A nanobody against Metallosphaera ubiquitin

The starting design was a nanobody lying across a strand-and-loop face of ubiquitin from Metallosphaera. Structures and outcomes were computed, not measured, with each change in binding reflecting how a predictive model rated the interface.

Target sequence: MVKVVLRGPLVSIFSGNEFSVKGDNLISILSKIDKRGIIVSDGRIKPGYLILVNGMDFRLLKKEVLEDSDTVDIIPINHGG

Starting nanobody: EVQLVESGGGLVQPGGSLRLSCTASGMISNILVMGWYRQAPGNQRELAATILSGGSTVYADSVKGRFTISRDKNTVYLQMNSLKPEDTAVYYCHLLIAVSDDDEDFYWGQGTQVTVSS

Predicted structure:
């Protein structure tokens, strides 16, 4: 399972700071947590989030397939605290 | 065109300090993120520290309490204290800007070497 770590205001919004999710596709994994479309909409990650896969911004990854050992951090950019 | 110029790397003894700087130049607007990634030999590039446009900071667990990131306009600084041999890496400045309501662009610097060795 991929570990998804939420930070900042997302912790309160999703009532948790850490989720284990089955899957190997970032958008699919996030959609399983994000039932209300706060992070993902129309098959795309909405602007305004720093998303790291094992410490690397997801836009910079060469591979699109995640592994069970991977950790995804989701950090809202536009919140000042 | 956007360019990133890093400086401040070098050789230092364990326990020492270095201060990295990186200046973004060119047509820059709506900076979302400025920060530092690092890549040790044989490893993947990983985030060391970043500062978000809202003022929040993100640090790798391995550097918390020792590194401090700050930003002044288009320049980001990384104060690295209590350096350890495991901090040895090439440090890459990183910039994320908004180019439209739905699009974001990334830029990398050329890297600056930090070596922590007795």
């Amino acid at each position: 399972m991929v570990k998804v770590v939420l930070r900042g205001p997302l912790v309160s919004i999703f009532s948790g700071n850490e989720f284990s999710v089955k899957g190997d596709n970032l958008i699919s994994i996030l959609s399983k947590i994000d039932k209300r479309g706060i992070i993902v909409s129309d098959g795309r990650i909405k602007p305004g989030y720093l998303i790291l896969v094992n410490g690397m911004d997801f836009r910079l990854l060469k591979k699109e397939v995640l592994e069970d050992s991977d950790t995804v951090d989701i950090i809202p950019i536009n919140h000042g605290g | 065109e956007v360019q990133l110029v890093e400086s401040g790397g070098g050789l230092v003894q364990p326990g020492g300090s270095l201060r990295l700087s990186c200046t973004a130049s060119g047509m820059i607007s709506n900076i979302l993120v400025m920060g530092w990634y690092r890549q040790a030999p044989g490893n993947q590039r990983e985030l060391a520290a970043t500062i978000l446009s809202g003022g929040s900071t993100v640090y790798a667990d391995s550097v918390k309490g020792r590194f401090t990131i700050s930003r002044d306009k288009n320049t980001v600084y990384l104060q690295m204290n209590s350096l350890k041999p495991e901090d040895t890496a090439v440090y890459y400045c990183h910039l994320l800007i908004a180019v439209s309501d739905d699009d974001e662009d990334f830029y990398w610097g050329q890297g600056t070497q930090v070596t922590v060795s007795s």

Residues are numbered sequentially along each chain, not by an antibody scheme. The binder's Leu32 and Val33 (CDR1) and Leu52 (CDR2) converged on the target's Ile77. Framework Tyr37 and Leu47 hydrogen-bonded to the backbone of the target's Gly55–Asp57 loop. From CDR3, Glu104 formed a salt bridge with the target's helical Arg59, while Phe106 and framework Trp108 covered neighboring Leu60.

1. Tyrosine in place of Val33, phenylalanine in place of Leu52 and asparagine in place of Phe106 were together expected to help. The pose shifted: Tyr33 left the target's Ile77 to hydrogen-bond with Asp57, which valine cannot do, and Phe52 spanned its hydrophobic Leu50 and Ile77. Asn106 retained only Leu60, while the binder's Tyr59 gained a backbone hydrogen bond to the target's Arg7. This candidate became the running best.

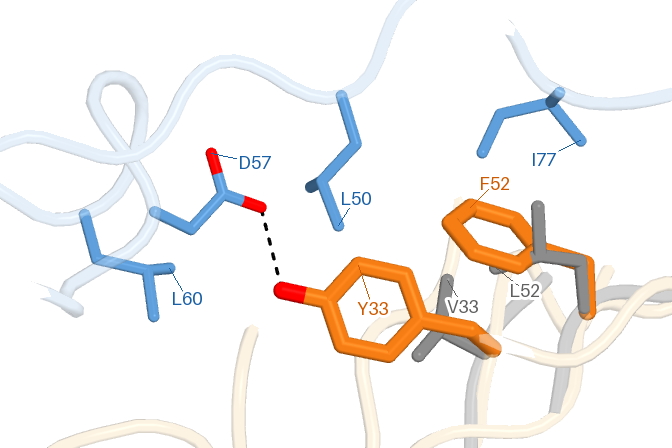
Phe52 and Tyr33 near target Leu50, Asp57 and Ile77, with the old binder laid onto the new pose, old side chains gray, new ones orange and target residues blue. Only one of the repeated predictions is pictured each time, with dashes for its possible hydrogen bonds; the text counts only contacts that most of the models share.

2. Phenylalanine in place of Ser56 and alanine in place of Thr57, both in CDR2, were expected to help. Serine had only grazed the target's Ile77 and Asn78, whereas the ring rested against both. Position 57 had no lasting contact either way, so the added packing was the likelier cause. Both replacements were carried forward.

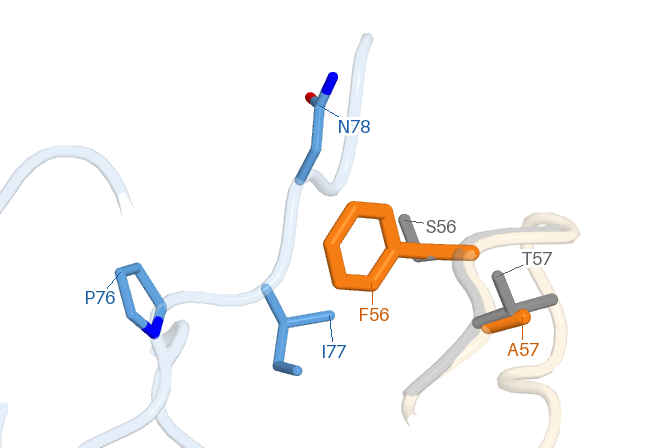
Phe56 and Ala57 beside target Pro76, Ile77 and Asn78.

3. With tyrosine in place of Leu32, tyrosine in place of His94 and aspartate in place of Leu96, the candidate was expected to hurt binding badly. It could not be placed reliably. In CDR3, His94 had leaned on the target's Leu60, and Leu96 had brushed Asp57, Arg59 and Leu60. A carboxylate near Asp57 might have been repelled, though either tyrosine could also have interfered.

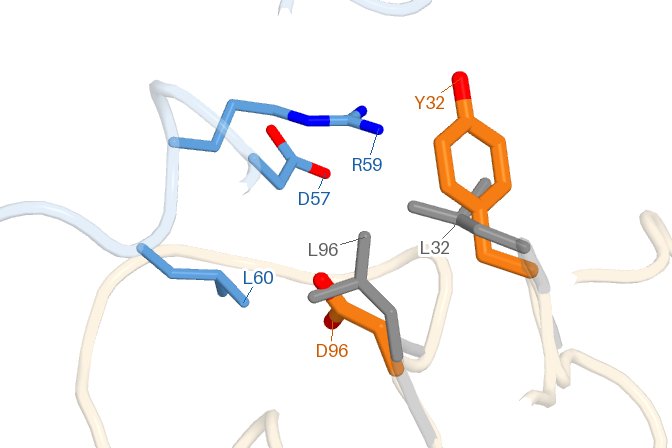
Tyr32 and Asp96 laid onto the earlier pose, near target Asp57, Arg59 and Leu60.

4. Leucine in place of Phe52, serine in place of Phe56 and aspartate in place of Leu96 were expected to hurt severely. No dependable pose emerged. The rings covering the target's Leu50, Ile77 and Asn78 were gone, but their loss could not be separated from the added charge.

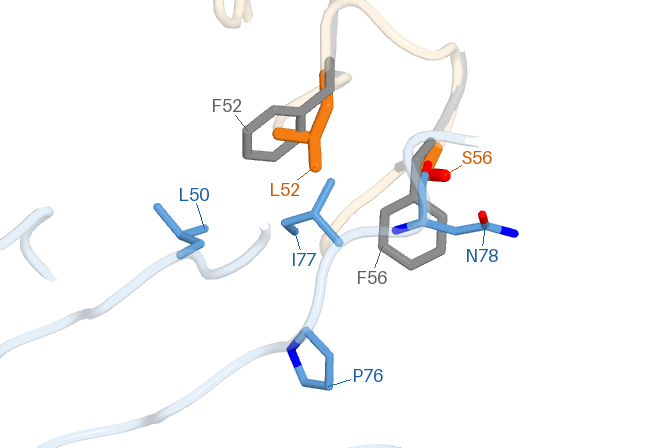
Leu52 and Ser56 laid onto the earlier pose, near target Leu50, Ile77 and Asn78.

5. Tyrosine in place of Phe52, with glutamine in place of Glu104, was expected to hurt greatly. Tyr52 kept the target's Ile77 but lost Leu50, suggesting that a hydroxyl suited this nonpolar patch poorly, and the backbone bond to Arg7 disappeared. Position 104 only skimmed the target's Arg59 before and after, although neutralizing it may have removed some attraction.

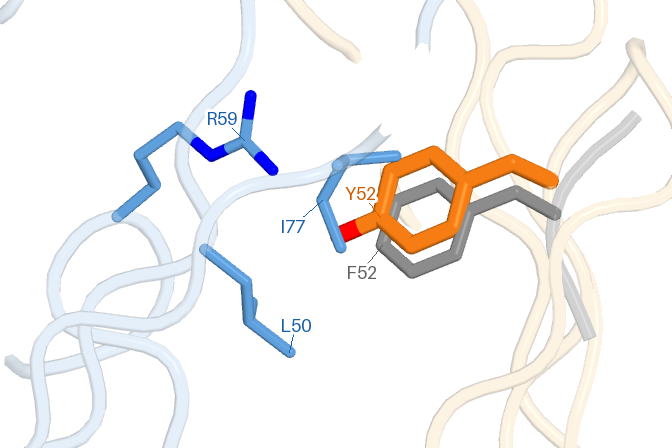
Tyr52 with target Leu50, Arg59 and Ile77.

6. Phenylalanine in place of Tyr33 and aspartate in place of Asn106 were expected to hurt sharply, leaving the pose uncertain. Phenylalanine lacked the hydroxyl that had bonded to the target's Asp57, while aspartate put a charge where asparagine had touched its Leu60. Either could have been responsible.

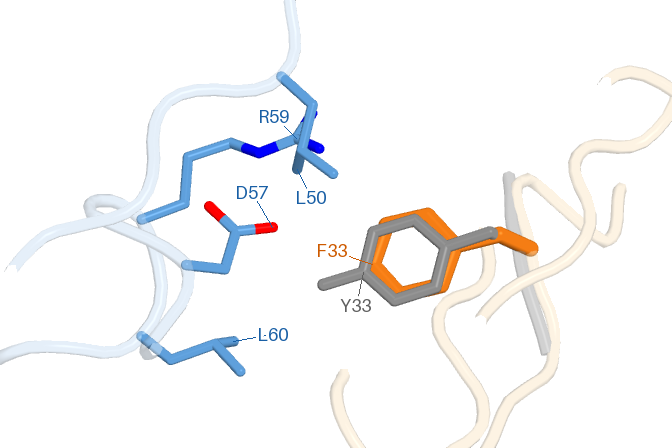
Phe33 laid onto the earlier pose, near target Leu50, Asp57 and Leu60.

7. This candidate had serine in place of Phe56, aspartate in place of Leu96 and tyrosine in place of Asn106, and was expected to hurt a great deal. No trustworthy complex formed. It gave up the ring against the target's Ile77 and Asn78 and altered two positions near Leu60. Asp96 again accompanied a lost pose, though never as the sole replacement.

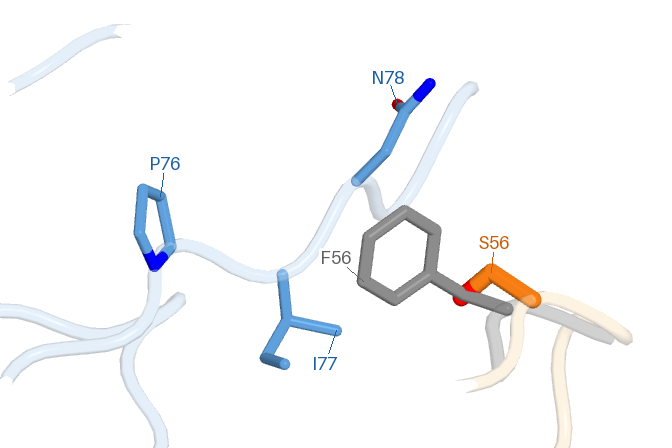
Ser56 laid onto the earlier pose, beside target Pro76, Ile77 and Asn78.

8. Glycine in place of Phe56 and threonine in place of Ala57 were expected to hurt. Packing on the target's Ile77 and Asn78 gave way to glancing contacts with its terminal Gly81. With no side chain, glycine presumably left that surface uncovered.

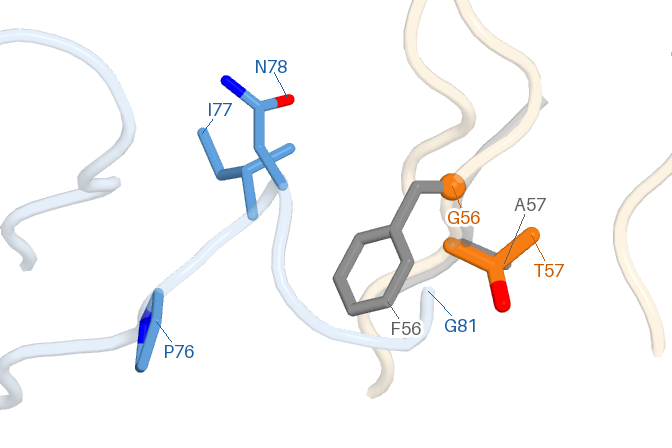
Gly56 and Thr57 near target Ile77, Asn78 and Gly81.

9. Arginine in place of Tyr33, asparagine in place of Phe52 and leucine in place of Phe56 were expected to hurt heavily. The binder found no convincing position. Arginine could in principle pair with the target's Asp57, but any such benefit apparently failed to offset stripping the aromatic rings from Asp57, Leu50, Ile77 and Asn78.

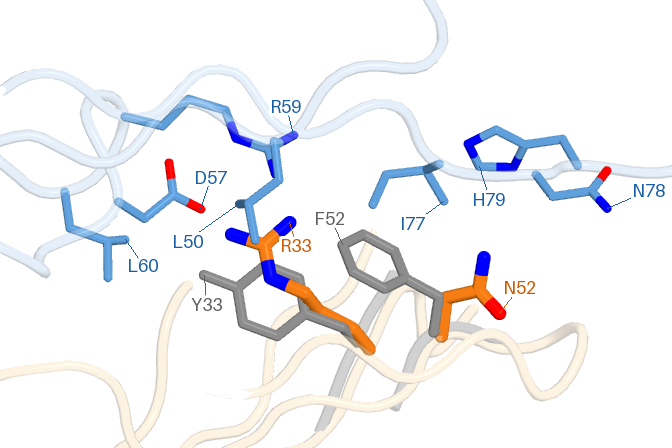
Arg33 and Asn52 laid onto the earlier pose, near target Leu50, Asp57 and Ile77.

10. Asparagine in place of Tyr33, paired with valine in place of Phe56, was expected to hurt. Asn33 lost the target's Asp57 and found no steady partner, probably being too short despite its ability to hydrogen-bond. Val56 held the target's Ile77 but no longer reached Asn78.

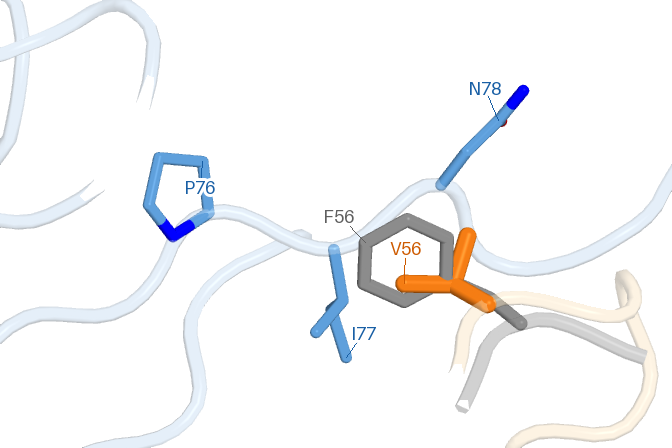
Val56 beside target Pro76, Ile77 and Asn78.

11. Phenylalanine in place of Val58, arginine in place of Tyr59 and arginine in place of Asn106 were expected to hurt substantially. The pose moved. In CDR2, Phe58 kept the target's Ile75 and traded Leu50 for Arg7 and Leu52, but position 59 lost its backbone bond to Arg7, and Phe56 came off Ile77 and Asn78. Arg106 still touched Leu60. The new positive charges may have been unwelcome near the target's own arginines.

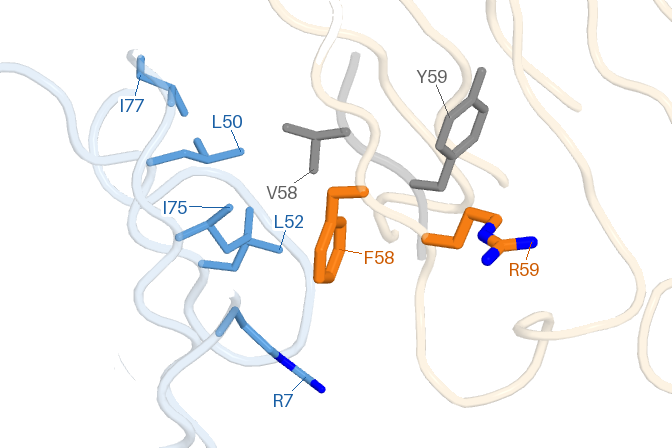
Phe58 and Arg59 near target Arg7, Leu52 and Ile75.

12. Phenylalanine in place of Met34, tyrosine in place of Val58 and methionine in place of Leu96 were expected to help. Tyr58 lay across the target's Leu52 and Ile75, where valine had touched Leu50 and Ile75. Met96 settled against its Leu60, which leucine had only brushed, while CDR1 position 34 stayed off the interface. The binder's Tyr33 gained Leu50, Phe52 gained Ile75, and Phe56 exchanged Ile77 for His79. Fuller hydrophobic coverage plausibly outweighed losing the backbone bond to Arg7, and all three replacements entered the running best.

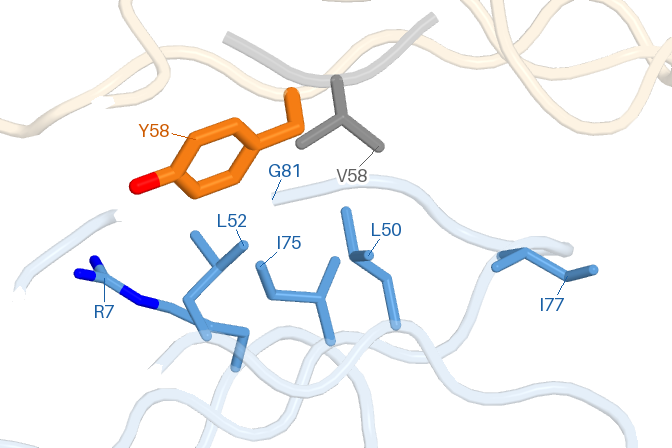
Tyr58 among target Leu50, Leu52 and Ile75.

13. Methionine in place of Phe34 and tyrosine in place of Phe56 were expected to hurt. Tyr56 slipped off the target's Asn78 and His79, merely grazing Ile75 and Pro76, and the binder's Ala57 and Lys64 lost their hydrogen bonds to its Gly81. The hydroxyl may have disturbed the fit of this tail, although an indirect effect of position 34 remained possible.

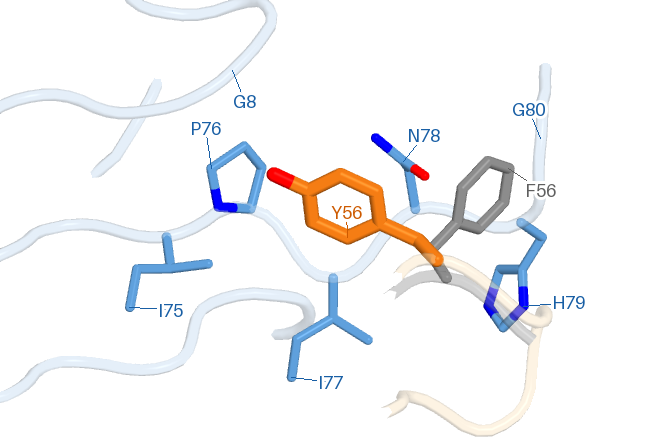
Tyr56 near target Ile75, Pro76, Asn78 and His79.

14. With isoleucine in place of Phe56, methionine in place of Ala57 and leucine in place of Met96, the candidate was expected to hurt. Ile56 touched the target's Ile77 instead of Asn78 and His79, Met57 lost the backbone bond to Gly81, and Leu96 eased away from Leu60. Both the tail and the helix thus seemed less well held.

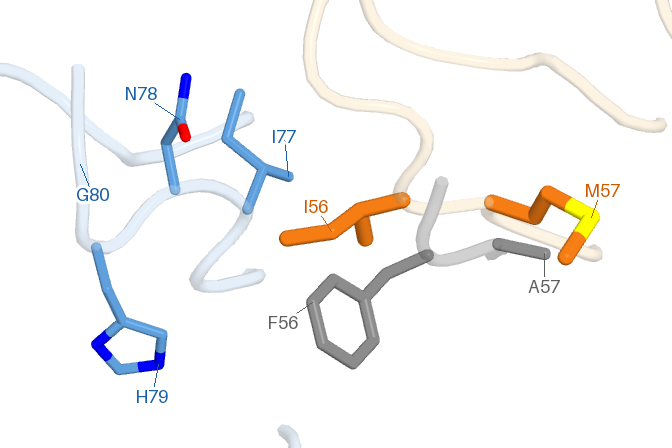
Ile56 and Met57 beside target Ile77, Asn78 and His79.

15. Tyrosine in place of Phe52, valine in place of Ala57 and tryptophan in place of Tyr58 were expected to hurt. Trp58 added the target's Leu50, but Tyr52 retained only Ile77, shedding Leu50, Ile75 and Gly80. Val57 lost the backbone bond to Gly81, and the binder's Tyr33 lost its hydrogen bond to the target's Asp57. The bulkier side chains may have crowded one another.

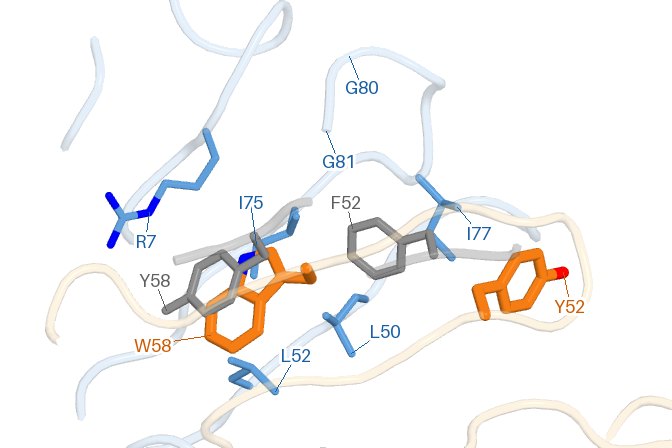
Trp58 and Tyr52 near target Leu50, Leu52, Ile75 and Ile77.

16. Aspartate in place of Tyr33 and leucine in place of Asn106 were expected to hurt drastically. The pose could not be established. Tyrosine had touched the target's Leu50 and bonded to Asp57, whereas aspartate would offer a short side chain of like charge. That seemed a likelier problem than leucine beside the target's Leu60, though neither was tested alone.

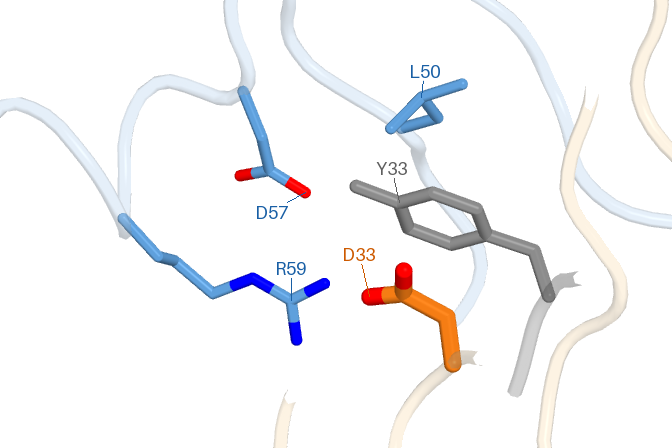
Asp33 laid onto the earlier pose, near target Leu50, Asp57 and Arg59.

Candidate 12 was the best overall, with a confidently modelled interface and far better predicted binding than the start.

Final nanobody: EVQLVESGGGLVQPGGSLRLSCTASGMISNILYFGWYRQAPGNQRELAATIFSGGFAYYADSVKGRFTISRDKNTVYLQMNSLKPEDTAVYYCHLMIAVSDDDEDNYWGQGTQVTVSS

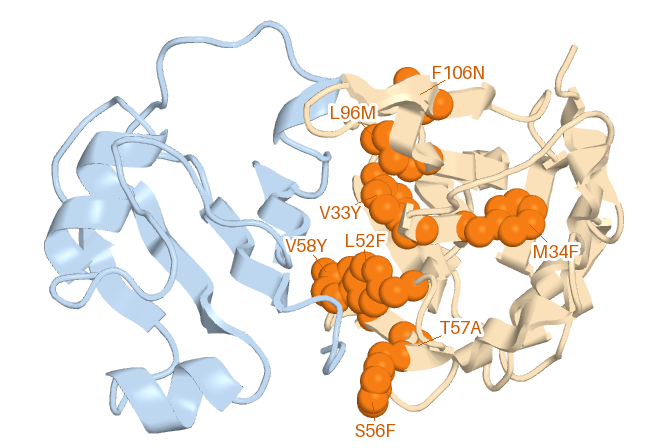
The final complex, with the target pale blue, the binder pale orange and side chains differing from the start as orange spheres.

The predictions favored aromatic cover over the target's Leu50, Leu52, Ile75 and Ile77, supplied by the binder's Phe52 and Tyr58. They favored tyrosine at binder position 33, long enough to reach Asp57 and able to hydrogen-bond with it. Phe56 and a small Ala57 suited the target's tail, and Met96 and Asn106 met its Leu60. Around this core, the binder's Tyr37 and Leu47 held the target's Gly55–Asp57 loop, while its Asp61 and Glu104 paired with the target's Arg7 and Arg59.

Since replacements always came in groups, individual preferences remained inferences. The predictions argued against acidic residues at binder positions 33, 96 and 106, against tyrosine or smaller side chains at 52 and 56, and against added bulk at 57.